User: How can a binder grip a protein surface where greasy side chains lie among charged ones that prefer to stay in water? The target is the protein component of ribonuclease P from Thermotogota, and the binder is a nanobody.

Target: MKRFSLSKNERLRLTKDFERVFREGKMLQNEFFTVIFAKNNLGYSRLGIIVKKKFGKAHDRNKVKRWIREIFRHHKVNFKEGYDVLVIPRKTLSVEFHNVDFHRIKDSLIPLFEEMEKS

Starting nanobody: EVQLLESGGGEVQPGGSLRLSCAASGFTLGSYFMSWYRQAPGKQREWVSTIFDDTDPTYAESVKGRFTISRDNAKNTLYLQMSSLRAEDTAVYYCARNSRRRRGGIPVAELDVWGQGTLVTVKP

Expert: It has to repay the cost of displacing water by matching both shape and charge. All structures and outcomes here are computed, so experiments might show something different. Numbering runs sequentially along each chain, without an antibody scheme, and mutations always refer to the binder.

User: The start has no reliable bound pose, so its contacts are unknown. With T55G and T58L in CDR2, is it expected to keep, gain or lose binding?

Expert: It is predicted to gain a great deal, making this the running best. Binder Leu58 rests against target Phe22 and Ile50, while Gly55 makes no lasting contact. Leucine probably buries greasy surface, and glycine may ease the loop's turn, but their contributions cannot be separated.

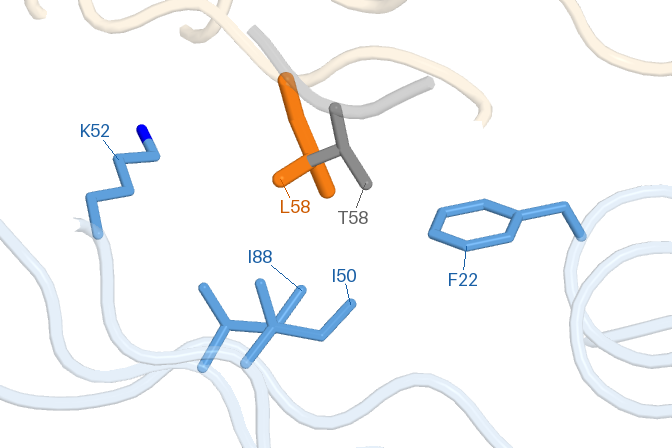
T58L is shown with target Phe22, Ile50, Lys52 and Ile88, with the old side chain gray, the new one orange and target residues blue. Only one of the repeated predictions is pictured each time, with dashes for its possible hydrogen bonds; the text follows the consensus of the predictions, so the two can differ.

User: Ala109 in CDR3 touches target Met27, and their backbones share a hydrogen bond. Does A109D improve predicted binding?

Expert: No, predicted binding falls sharply, so alanine stays. No dependable pose remains. A short, charged side chain may be costly to strip of water so near the paired backbones.

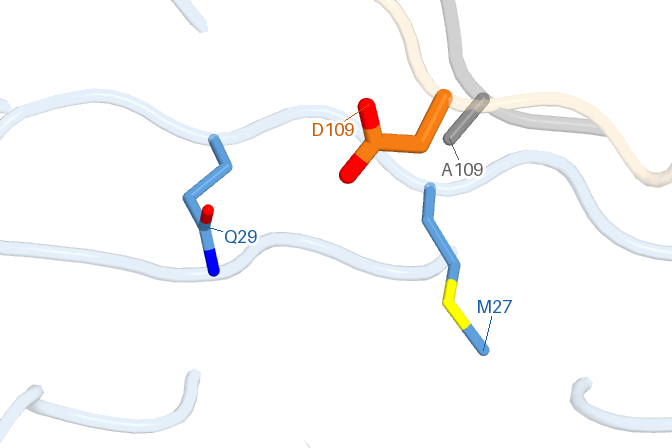
A109D is shown with target Met27 and Gln29.

User: Binder Asp56 in CDR2 forms salt bridges with target Lys52 and Lys54, while Ala109 pairs with target Met27. Does D56Y with A109I match, exceed or fall short of the running best?

Expert: It falls far short in the prediction and is dropped. The pose becomes uncertain. Losing the salt bridges could be responsible, as could placing a branched side chain beside the backbone pairing.

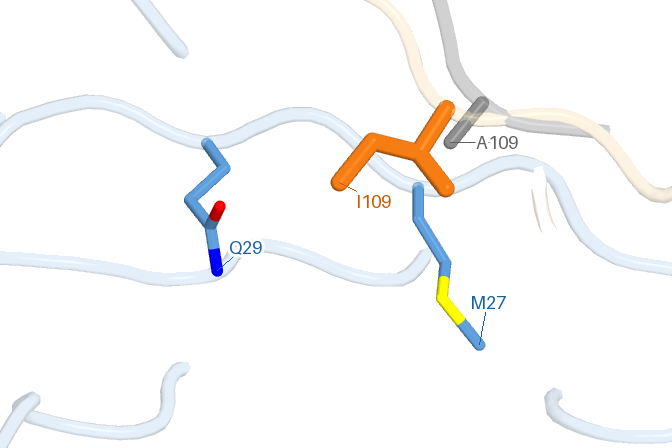
A109I is shown with target Met27 and Gln29.

User: Asn98 in CDR3 only grazes target Met27, the partner of binder Ala109. Is N98I with A109I predicted to bind more strongly?

Expert: No, it is predicted to be much weaker and is set aside. Again no clear pose emerges. A109I is the shared suspect in this design and the previous one, though neither isolates it.

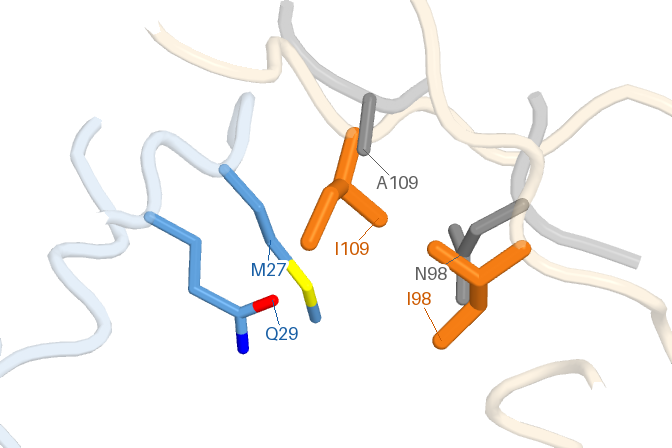
A109I and N98I are shown with target Met27 and Gln29.

User: Pro107 in CDR3 just brushes target Leu28. Would P107V hurt?

Expert: No, it is predicted to help greatly, and it joins the running best. Binder Val107 forms a backbone hydrogen bond with the backbone of target Gln29. Proline lacks an amide hydrogen, so replacing it plausibly extends the pairing along the target's strand. The gain comes despite lost salt bridges from binder Asp53 to target Arg90 and binder Asp56 to target Lys54.

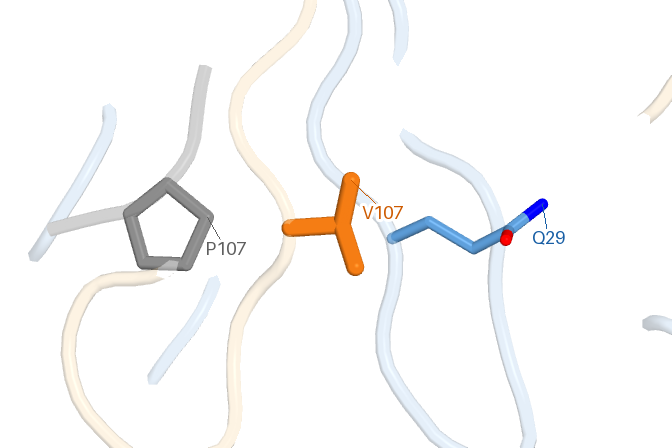
P107V is shown with target Gln29.

User: Binder Leu58 now rests on target Phe22, and Arg103 in CDR3 forms a salt bridge with target Glu115. Does L58I with R103T undermine the running best?

Expert: No, it keeps pace in the prediction, but is not adopted. Binder Ile58 and Thr103 touch the same partners. The salt bridge is gone, which suggests that it is dispensable.

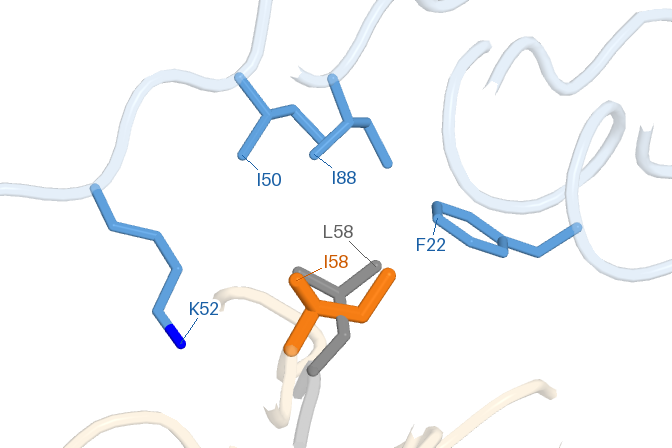
L58I is shown with target Phe22, Ile50, Lys52 and Ile88.

User: In CDR2, Asp53 skims target Gln29 and Asp56 pairs with target Lys52. What is expected of D53I with D56Y?

Expert: It is expected to lose binding, so both aspartates stay. Binder Ile53 finds no steady partner, and Tyr56 lies against target Lys52 without balancing its charge. The hydrogen bond from binder Pro57's backbone to that lysine also disappears, while binder Asp54 switches its salt bridge from target Arg90 to Lys52. The polar losses may outweigh contacts gained elsewhere, though neither mutation can be blamed alone.

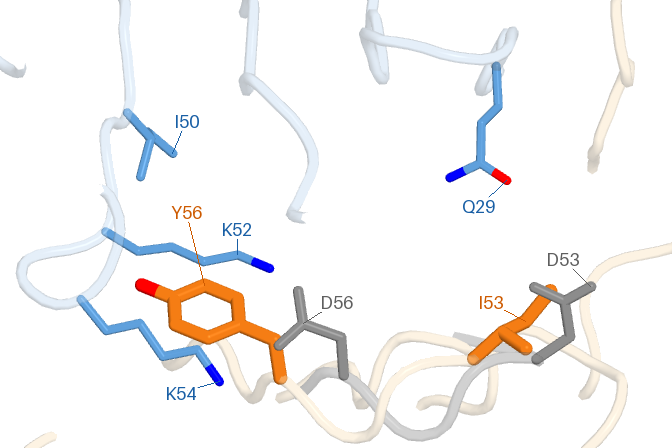
D56Y and D53I are shown with target Gln29, Ile50, Lys52 and Lys54.

User: Does L58I alone, at the leucine touching target Phe22, improve predicted binding?

Expert: No, predicted binding stays about the same, and leucine remains. Isoleucine also meets target Phe22, so the two similarly sized hydrocarbons appear interchangeable here.

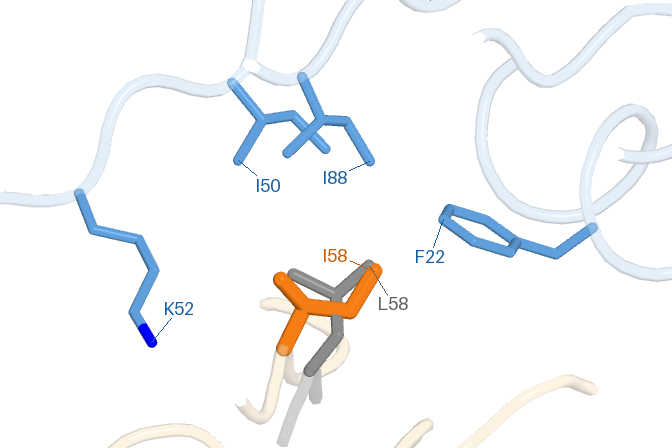
L58I is shown with target Phe22, Ile50, Lys52 and Ile88.

User: Asp54 in CDR2 has a salt bridge to target Arg90. How does D54P compare with the running best?

Expert: It retains the predicted binding and is not carried forward. Binder Pro54 has no stable contact, but neighbouring Asp53 takes over the bridge to target Arg90, which may compensate.

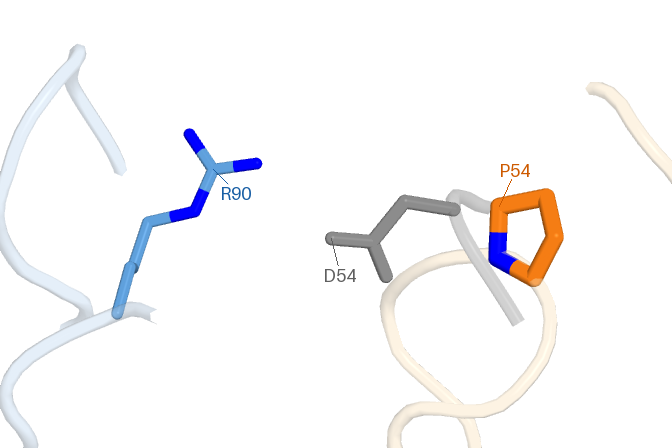
D54P is shown with target Arg90.

User: Binder Asp53 lightly touches target Gln29, and Val108 in CDR3 lies against target Leu28. Is D53N with V108K predicted to be stronger?

Expert: No, it is modelled as equivalent, so the running best is unchanged. Binder Asn53 still only skims target Gln29, and Lys108 keeps the contact with target Leu28. Lysine's long hydrocarbon stem can probably stand in for valine.

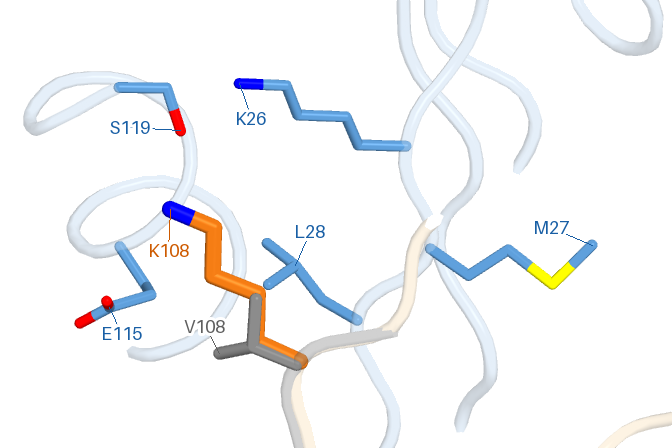
V108K is shown with target Lys26, Met27, Leu28, Glu115 and Ser119.

User: Binder Leu58 sits on target Phe22, and Asn98 hardly reaches target Met27. Would L58F with N98Y hurt?

Expert: No, the pair is predicted to help, and this design becomes the running best. Binder Phe58 spans target Phe22, Ile50, Lys52 and Ile88, while Tyr98 settles against target Met27. In the framework, Tyr37 gains a hydrogen bond to target Arg23's backbone, as binder Gln44 lets go of that residue. The two rings probably cover more nonpolar surface, but the credit belongs to the pair.

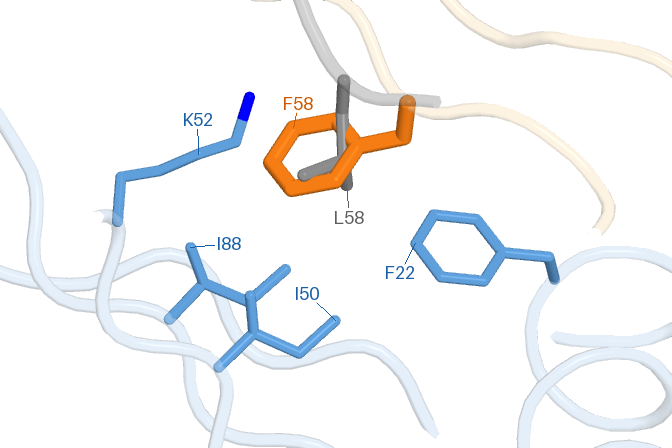
L58F is shown with target Phe22, Ile50, Lys52 and Ile88.

User: Phe33 in CDR1 touches target Met27 and Gln29, and binder Tyr98 also meets that methionine. Does F33N with Y98W undermine the running best?

Expert: No, predicted binding holds level, though neither mutation is kept. Binder Asn33 still touches target Met27 and hydrogen bonds to Gln29, while binder Trp98 spreads over target Gly25, Lys26 and Met27. These gains may be offset by binder Tyr37 and Trp47 losing hold of target Arg23.

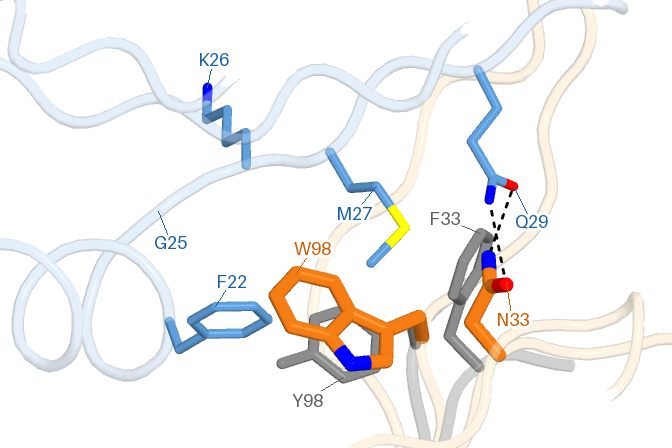
Y98W and F33N are shown with target Phe22, Gly25, Lys26, Met27 and Gln29.

User: Binder Ala109 still shares a backbone hydrogen bond with target Met27. Is A109K expected to keep, gain or lose binding?

Expert: It is expected to keep it, and alanine stays. Binder Lys109 preserves that bond and leans on target Met27 and Gln29, so this position need not be small. Unlike aspartate or isoleucine, lysine is slender near the backbone, and it can probably carry its charge out into water.

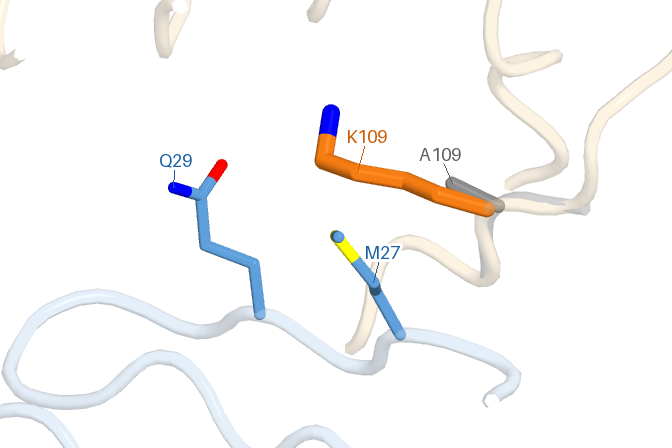
A109K is shown with target Met27 and Gln29.

User: Phe52 in CDR2 contacts target Met27, Thr34 and Ile88. Does F52L improve predicted binding?

Expert: No, predicted binding is about the same, and phenylalanine remains. Binder Leu52 reaches only target Thr34. The contacts do not explain why losing the others costs so little.

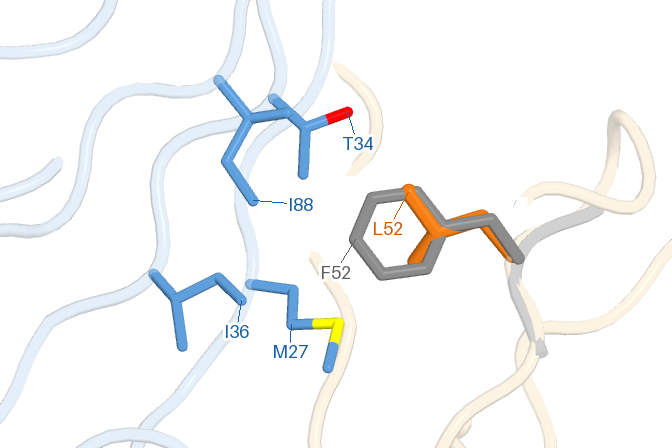
F52L is shown with target Met27, Thr34, Ile36 and Ile88.

User: Binder Phe58 covers target Phe22, Ile50, Lys52 and Ile88, while Ile106 in CDR3 nestles among target Leu28, Pro111, Leu112 and Glu115. Does F58T with I106N match, exceed or fall short of the running best?

Expert: It is predicted to fall far short and is dropped. Binder Thr58 keeps only target Phe22, and Asn106 only target Leu112. These more polar side chains probably leave both greasy patches poorly covered, although the loss cannot be divided between them.

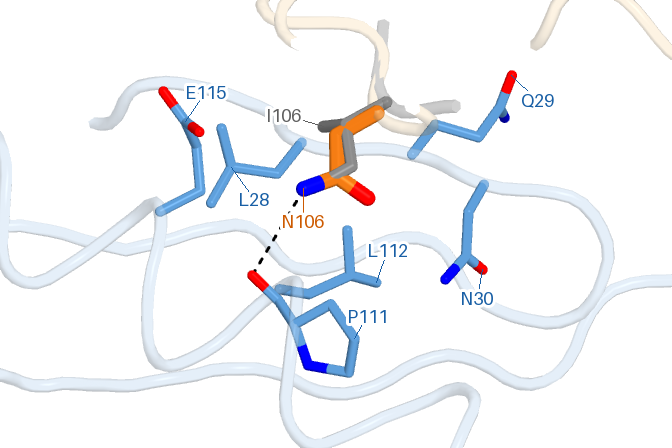
I106N is shown with target Leu28, Gln29, Asn30, Pro111, Leu112 and Glu115.

User: Which design is best overall, and what does this target want from a binder?

Expert: The best carries T55G, T58F, N98Y and P107V, and is predicted to bind far better than the start, with a well-defined interface.

Final nanobody: EVQLLESGGGEVQPGGSLRLSCAASGFTLGSYFMSWYRQAPGKQREWVSTIFDDGDPFYAESVKGRFTISRDNAKNTLYLQMSSLRAEDTAVYYCARYSRRRRGGIVVAELDVWGQGTLVTVKP

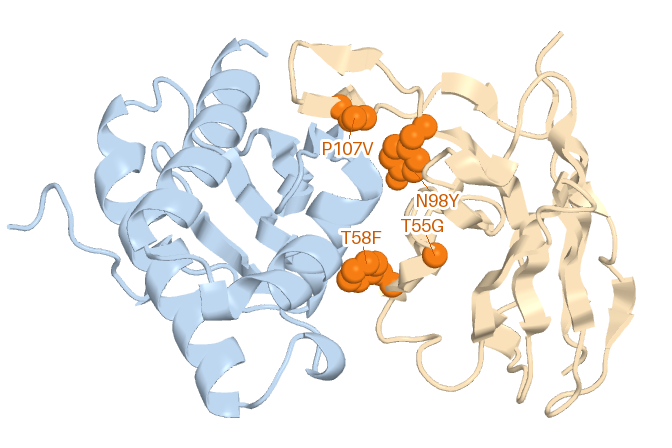
The final complex is shown with the target pale blue, the binder pale orange and the side chains that differ from the start as orange spheres.

The predictions favor backbone pairing from binder Val107 and Ala109 to target Gln29 and Met27, flanked by nonpolar cover. That cover comes from an aromatic ring at binder position 58 over target Phe22, Ile50 and Ile88, another at 98 on target Met27, and a hydrocarbon side chain at 106 against target Leu28 and Leu112. Framework Tyr37 and Trp47 hold the target helix around Arg23, and binder Asp56 offers a negative charge to target Lys52 and Lys54. Binder positions 52, 54, 103 and 108 appear more forgiving.

The predictions disfavor proline at binder position 107 and aspartate at 109. On the less certain evidence of paired mutations, they also disfavor isoleucine at 109, polar side chains at 58 and 106, and trading both Asp53 and Asp56 for bulky uncharged residues.